The target is an Ecp2 effector protein domain-containing protein from Fusarium.

Target: MKFTTIFAAAALTLTVSAKSPLPPSRPLLEGTVNSDRDCKRAITKWTIDENAHDRCVIFDEELEGVEDYAVKSLKVDALNNDKCGLWVYSDHGCHMAAHRVEPKTCVVADRWGWRSYAIFCL

Starting nanobody, numbered sequentially along the chain: QVQLVESGGGLVQAGGSLRLSCAASGFTDTIFLMAWFRRAPGKEREFVAAITLSRGSTWYTDSVKGRFTISRDHAKNTVSLQMNSLRPEDTAVYYCATHTLYGPGYYWGQGTRVTVSA

Here is the predicted structure of the unmutated complex.
């Protein structure tokens, strides 16, 4: 009777990572982007870490599974920095129909959907 | 309320340079970002450049990269747009804009006209 050594070498690829562990980015906020107009049909969870500010982020380019024009509502739980604001926009460039997002509020898009967001901090 | 005043527009030959300025007044302590947009005749307003007032991070639309530089005065309520190697397609009304902590969106200046002749 042989012990079949099941030491699969499937973990070999783990040794090629040369990068030092980055400090875990803590979420600046967490929330959902939704396909309905009542924050009930989540497309995906949406996490924004504390280093993801001061730039425009396009939903359908940065979030997997999000198609352009598909975000009809969004909601965030809390903003973990009182010197920052979260803004959502109806274009791809963080320019049009700017709307400030308040935590715990379902933010419903106009007819075009929410298409980009930005966090700006003092 | 924030008030924005642009200056520095004018007529310039292609290949020339121009420097725009924007001064903010009012409740300026809550400004996150100052930006430049432009509207060419018959076109929609388009983004040109922005700078954050916290860390000085900048970004530009592709057509102006390497030619335009946004900067802020260390007094933090004034930004400038240095426009070099100007082209006729840069002809537009240039608007200063800002985001604040308490506002519903962008606050807009009245605009300054830039005309680049061939």
């Amino acid at each position: 009777m042989k012990f079949t050594t099941i030491f699969a070498a499937a973990a070999l690829t783990l040794t090629v990572s040369a990068k030092s562990p980055l400090p875990p980015s803590r979420p600046l906020l967490e929330g959902t982007v939704n396909s309905d107009r009542d924050c009930k049909r989540a497309i995906t969870k949406w996490t924004i870490d504390e280093n993801a500010h001061d730039r425009c982020v396009i939903f359908d380019e940065e979030l997997e599974g999000v198609e352009d024009y598909a975000v009809k509502s969004l909601k965030v739980d809390a903003l973990n920095n009182d010197k920052c604001g979260l803004w959502v926009y109806s274009d791809h460039g963080c320019h049009m129909a700017a709307h400030r997002v308040e935590p715990k509020t379902c933010v419903v898009a106009d007819r075009w959907g929410w298409r980009s967001y930005a966090i700006f901090c003092l | 309320q924030v008030q924005l005043v642009e200056s520095g527009g004018g007529l310039v030959q292609a290949g020339g340079s121009l420097r725009l300025s924007c001064a903010a007044s009012g409740f300026t302590d809550t400004i996150f970002l100052m930006a430049w947009f432009r509207r060419a005749p018959g076109k929609e307003r388009e983004f040109v450049a922005a700078i954050t007032l916290s860390r000085g991070s900048t970004w530009y639309t592709d057509s102006v990269k390497g030619r335009f530089t946004i900067s802020r005065d260390h007094a933090k309520n004034t930004v400038s747009l240095q426009m070099n190697s100007l082209r006729p397609e840069d002809t537009a009304v240039y608007y200063c804009a800002t985001h604040t902590l308490y506002g519903p969106g962008y606050y807009w200046g009245q605009g300054t006209r830039v005309t680049v002749s061939a």

All structures and binding effects here are computed, not measured, and could be mistaken.

## Candidate 1: position 52

The mutation is threonine 52 to tyrosine, in the binder's CDR2. The starting design, our initial reference, has no reliable pose from which to read contacts. Computed binding is essentially unaltered. The pose stays uncertain, and the mutation is dropped.

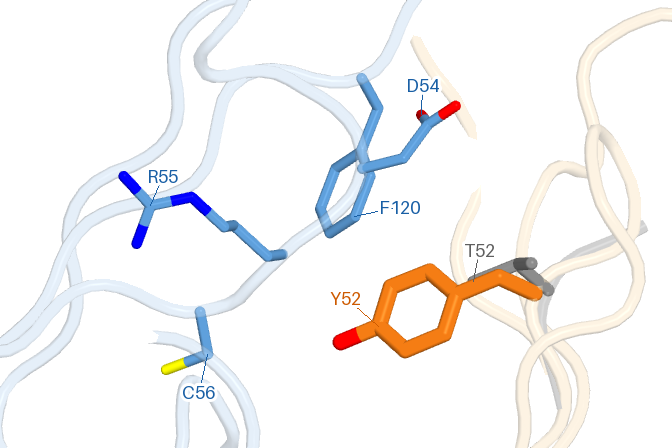
Threonine 52 to tyrosine near target Asp54 and Phe120, with the old binder laid onto the new pose (old side chain gray, new orange, target residues blue). Only one of the repeated predictions is pictured each time, with dashes for its possible hydrogen bonds; a bond that most other predictions lack is treated as absent in the text.

## Candidate 2: positions 52 and 101

Threonine 52 to tyrosine now comes with leucine 101 to glutamate in CDR3, neither old residue having assignable contacts. In the prediction, the pair seems to hurt binding. There is still no dependable pose to explain why, but the tyrosine alone is neutral, so the glutamate is the likely cause.

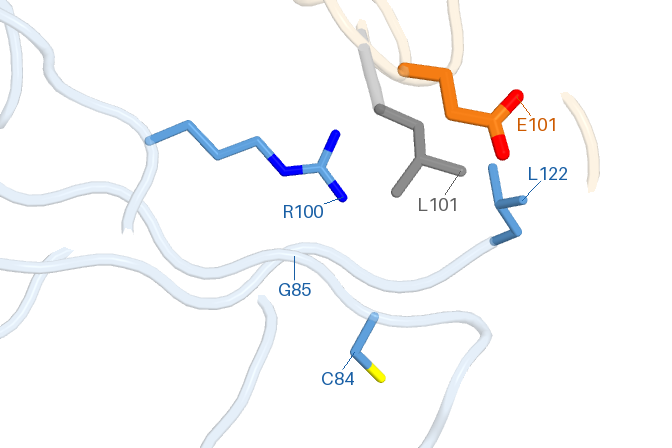
Leucine 101 to glutamate, with target Cys84, Gly85, Arg100 and Leu122.

## Candidate 3: position 53

This candidate changes leucine 53 to arginine in CDR2, again with no known contacts beforehand. Predicted affinity increases greatly over the reference. A credible pose appears, with binder Arg53 against target Leu122. Since Leu122 ends the target chain, arginine may suit both its hydrophobic side chain and its terminal carboxylate, although only packing is seen. This becomes the reference.

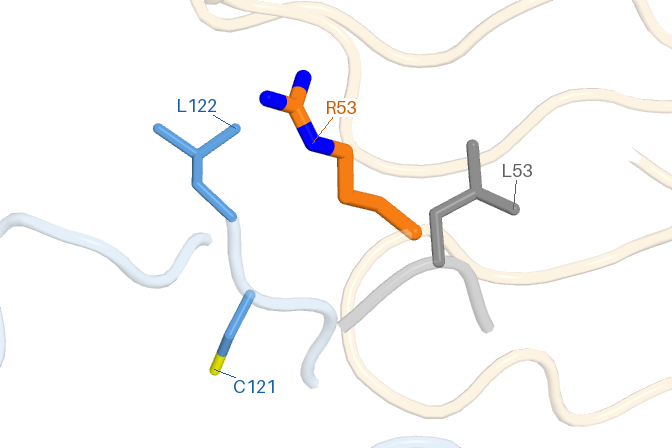
Leucine 53 to arginine, with target Cys121 and Leu122.

## Candidate 4: positions 32 and 103

Phenylalanine 32 to isoleucine in CDR1 is paired with glycine 103 to lysine in CDR3. Phe32 covers a hydrophobic patch of target Cys84, Trp87, Phe120, Cys121 and Leu122, while Gly103 grazes target Arg100. Together, the mutations yield a looser predicted binder.

Ile32 misses target Cys84, Lys103 brushes target Trp87 and Arg100, and binder Ser57 lets go of target Asp54. Either a poorer fit or repulsion between lysine and arginine could be responsible.

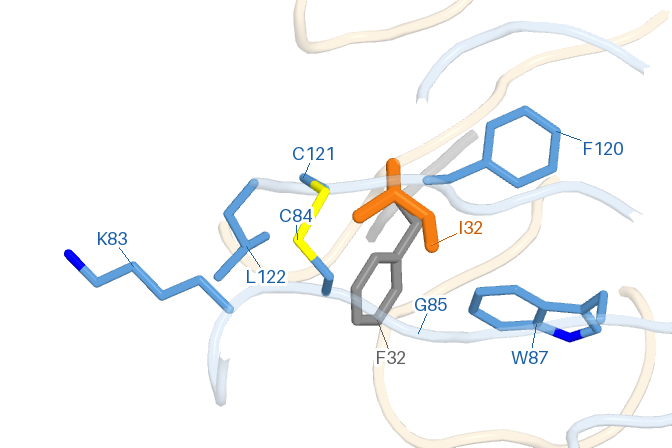
Phenylalanine 32 to isoleucine, with target Cys84, Trp87, Phe120 and Leu122.

## Candidate 5: position 99

Here the mutation is histidine 99 to glutamate in CDR3. The histidine lies against target Trp87 and Phe120 and hydrogen-bonds to target Tyr89. Applied to the reference, it is predicted to disfavor binding. Glutamate keeps only the Trp87 contact, probably because a carboxylate is costly to bury among aromatic rings.

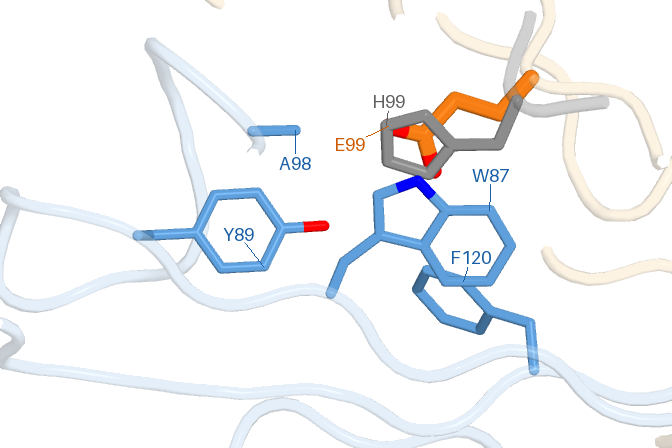
Histidine 99 to glutamate, with target Trp87, Tyr89, Ala98 and Phe120.

## Candidate 6: position 33

Leucine 33 to valine shortens a CDR1 side chain resting on target Phe120. Computed binding is weaker. Valine still touches Phe120, so the contacts don't explain the loss, though it may cover the ring less well.

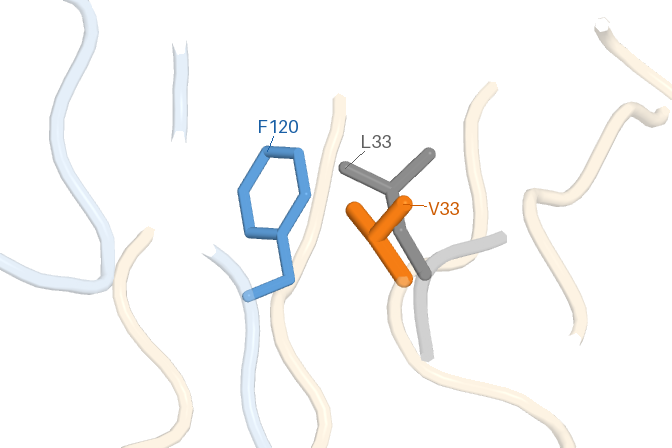
Leucine 33 to valine, with target Phe120.

## Candidate 7: positions 32 and 53

The mutations are phenylalanine 32 to histidine and arginine 53 to isoleucine. Binder Phe32 fills the hydrophobic patch, and Arg53 leans on target Leu122. As modelled, the pair seems to hurt binding badly.

His32 hydrogen-bonds to target Trp87 and the Phe120 backbone but loses Cys84, Cys121 and Leu122. Ile53 makes no consistent contact. The new bonds apparently fail to repay the lost packing, though neither mutation is isolated.

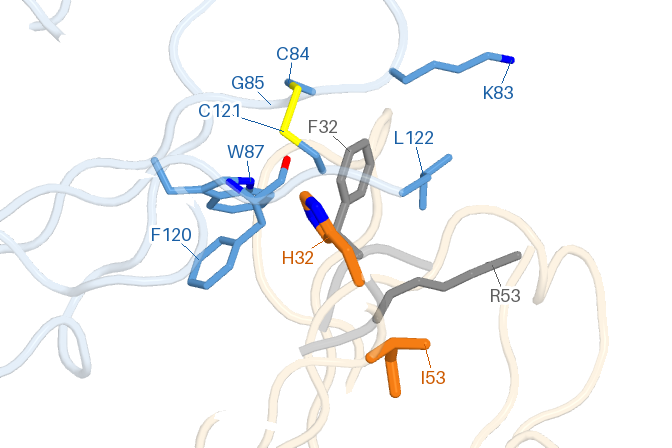
Phenylalanine 32 to histidine and arginine 53 to isoleucine, with target Trp87, Phe120, Cys121 and Leu122.

## Candidate 8: positions 52 and 55

Threonine 52 to tryptophan comes with arginine 55 to tyrosine, both in CDR2. Thr52 hydrogen-bonds to target Asp54 and touches Phe120, while binder Arg55 packs against and hydrogen-bonds to target His53 and Asp54. Predicted affinity falls far below the reference. No reliable pose remains, plausibly because bulky rings disrupt this polar network.

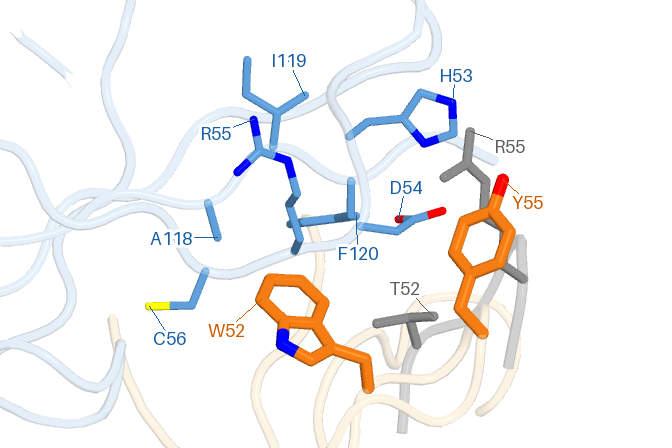
Threonine 52 to tryptophan and arginine 55 to tyrosine, with target His53, Asp54 and Phe120.

## Candidate 9: position 106

Tyrosine 106 to isoleucine replaces a CDR3 ring lying on target Ala98. In this binder, it yields looser predicted binding. Ile106 touches target Trp87 as well as Ala98, but binder Ser57 leaves target Asp54 and binder Pro104 leaves target His99. Those losses may outweigh the local gain.

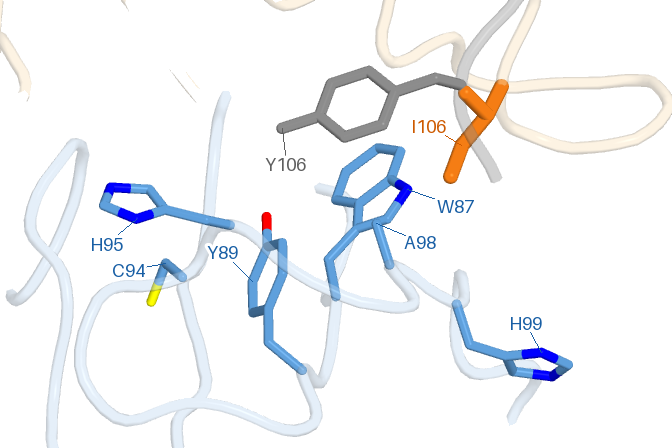
Tyrosine 106 to isoleucine, with target Trp87, Ala98 and His99.

## Candidate 10: position 30

Threonine 30 to asparagine changes a CDR1 residue that only skims target Leu122. Applied to the reference, it strongly disfavors modelled binding. Asn30 makes the same light contact, but binder Phe32 loses target Cys84, Cys121 and Leu122. This suggests that threonine helps shape the loop that presents Phe32.

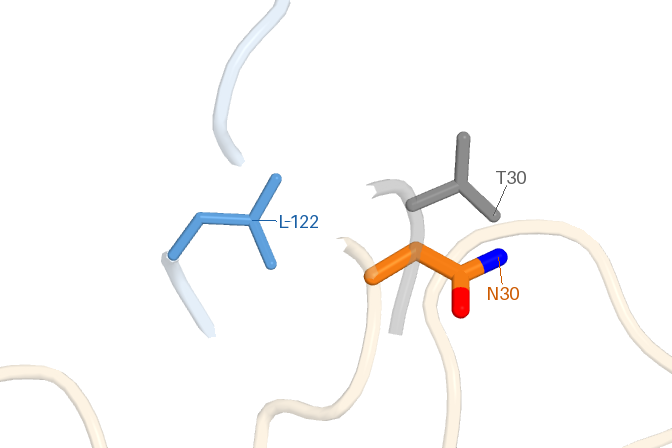
Threonine 30 to asparagine, with target Leu122.

## Candidate 11: positions 52 and 106

Threonine 52 to glutamate is combined with tyrosine 106 to tryptophan. The threonine contacts target Asp54 and Phe120, and the tyrosine target Ala98. Computed binding is much weaker, and the pose becomes unreliable. Placing an acid beside Asp54 is a plausible cause, but the larger ring at 106 could also contribute.

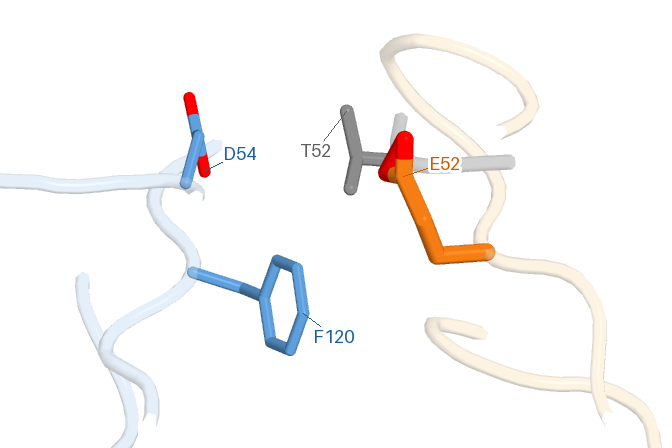
Threonine 52 to glutamate, with target Asp54 and Phe120.

## Candidate 12: position 31

Isoleucine 31 to threonine alters another CDR1 residue that just reaches target Leu122. In the prediction, it seems to hurt binding severely. The faint contact persists, but binder Phe32 loses target Cys84, and binder Pro104 loses target His99 and its backbone bond to Arg100. With new contacts appearing around target His95, the whole binder may be sitting differently.

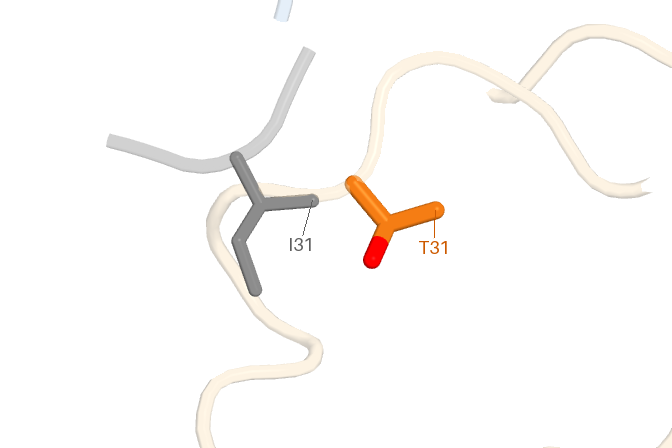
Isoleucine 31 to threonine, with no target residue close enough to draw.

## Candidate 13: position 104

The mutation is proline 104 to leucine in CDR3. The proline rests on target His99 and shares a backbone hydrogen bond with target Arg100. Predicted affinity decreases relative to the reference. Leucine keeps the bond but loses the packing, so proline's compact, rigid ring probably suits this spot better.

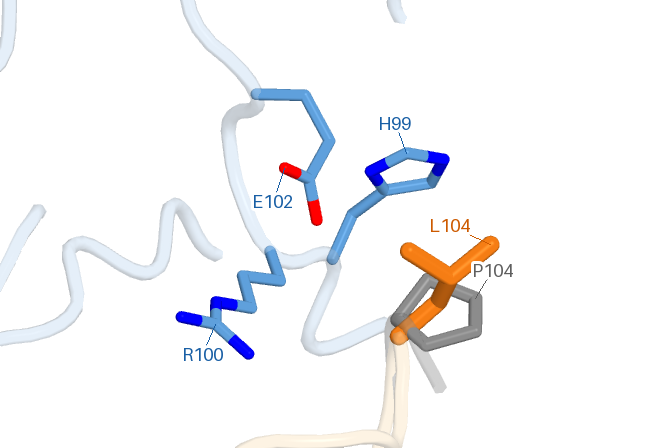
Proline 104 to leucine, with target His99, Arg100 and Glu102.

## Candidate 14: position 55

Arginine 55 to glycine changes the CDR2 residue that engages target His53 and Asp54. On its own, it yields a far looser predicted binder. No trustworthy pose survives. Glycine offers no side-chain packing or hydrogen bonds and adds flexibility, so the arginine is likely an anchor.

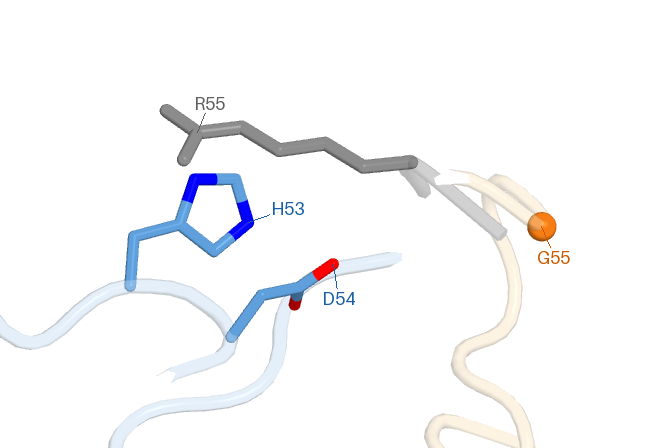
Arginine 55 to glycine, with the variant laid onto the earlier pose beside target His53 and Asp54.

## Candidate 15: position 54

Serine 54 to phenylalanine enlarges a CDR2 residue that sits against target Cys121. Applied to the reference, it is predicted to disfavor binding heavily. The ring contacts target Leu122 instead, which suggests there is too little room for it where the serine sits.

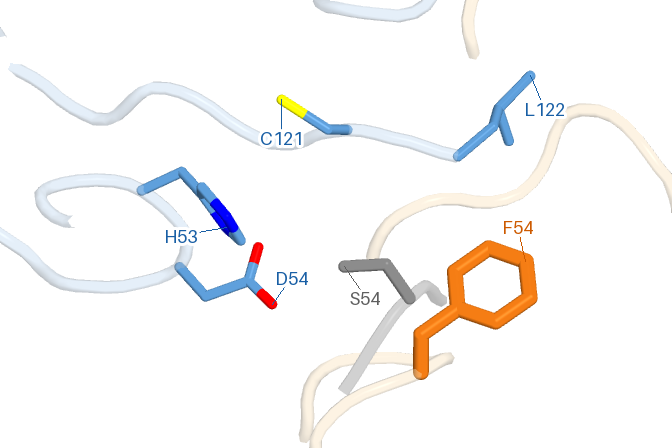
Serine 54 to phenylalanine, with target His53, Asp54, Cys121 and Leu122.

## Candidate 16: position 99

Histidine 99 to leucine replaces the CDR3 residue that touches target Trp87 and Phe120 and hydrogen-bonds to Tyr89. Computed binding is tighter.

Leucine gives up the hydrogen bond, keeps both aromatic contacts and adds target Ala98. Elsewhere, binder Phe37 gains target Met96, while binder Arg53 leaves target Leu122. Taken with the glutamate result, this suggests the site prefers nonpolar packing. The design with Arg53 and Leu99 becomes the reference.

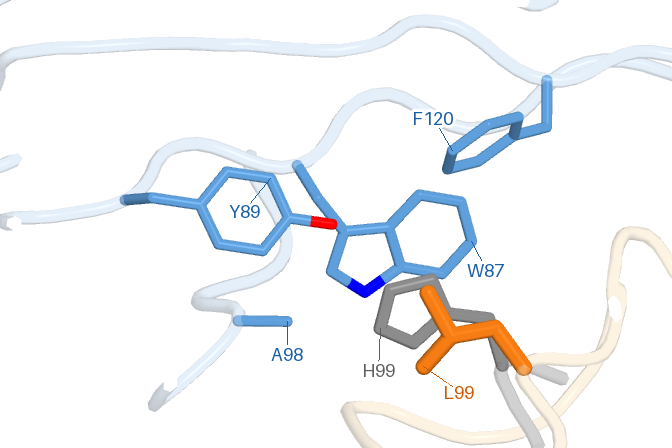
Histidine 99 to leucine, with target Trp87, Tyr89, Ala98 and Phe120.

## Candidate 17: positions 32 and 102

Phenylalanine 32 to leucine comes with tyrosine 102 to leucine in CDR3. Binder Phe32 now spans the hydrophobic patch plus target Lys83 and Gly85, while Tyr102 grazes target Arg100. As modelled, the pair seems to help binding.

Leu32 keeps target Trp87, Phe120, Cys121 and Leu122, and Leu102 stays peripheral. Binder Leu101 picks up target Cys84, and Arg53 returns to Leu122. A smaller residue at 32 may let its neighbors close in, but neither mutation can be credited alone. Both enter the reference.

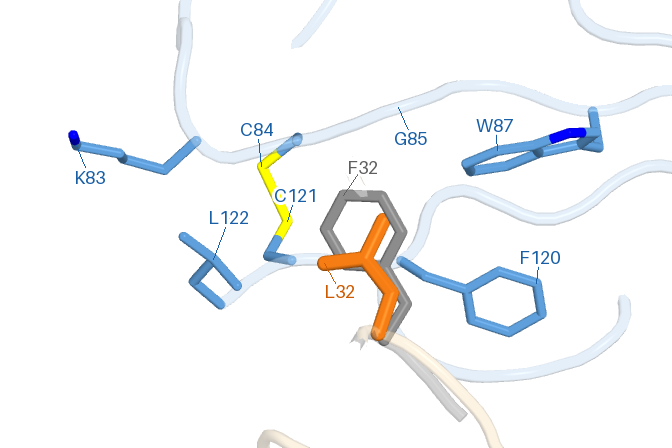
Phenylalanine 32 to leucine, with target Cys84, Trp87, Phe120 and Leu122.

## Candidate 18: position 32

Leucine 32 to tyrosine changes the binder residue lying on target Trp87, Phe120, Cys121 and Leu122. Predicted affinity drops below the reference. Tyr32 adds target Cys84, but binder Leu101 loses Lys83 and Cys84, and binder Ser54 loses its backbone bond to target Asp54. The larger ring probably gains contact at its neighbors' expense.

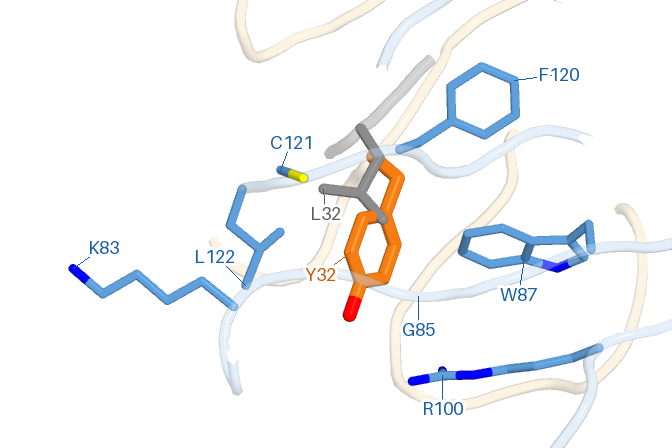
Leucine 32 to tyrosine, with target Lys83, Trp87, Phe120 and Leu122.

## What this target wants

The best design overall is candidate 17, which differs from the start by Leu32, Arg53, Leu99 and Leu102. It has a confidently modelled interface and far better predicted binding than the start.

Its sequence: QVQLVESGGGLVQAGGSLRLSCAASGFTDTILLMAWFRRAPGKEREFVAAITRSRGSTWYTDSVKGRFTISRDHAKNTVSLQMNSLRPEDTAVYYCATLTLLGPGYYWGQGTRVTVSA

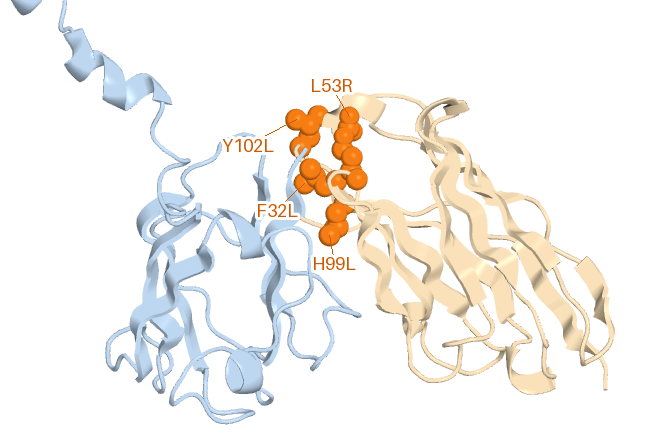
The whole final complex, with the target pale blue, the binder pale orange and side chains that differ from the start as orange spheres.

The predictions favor nonpolar side chains of moderate size over the target surface around Trp87, Phe120 and Leu122, supplied here by binder leucines 32, 33, 99 and 101. In CDR2 they favor Arg53 beside target Leu122, the mutation with the largest gain, and a polar network in which binder Thr52, Ser54 and Ser57 hydrogen-bond to target Asp54 while binder Arg55 also holds target His53. Binder Phe37, Phe47 and Trp59 contact the target loop from Gly93 to Met96, though no candidate tests them.

They also favor keeping binder Pro104 and Tyr106, along with Thr30 and Ile31, which hardly touch the target yet appear to position the residues that do. They argue against glutamate at binder position 99 and probably 101, a bulky ring at 54, shortening Leu33 and removing the side chain of Arg55. An added contact or hydrogen bond is not enough by itself, so check what the neighboring residues lose in exchange.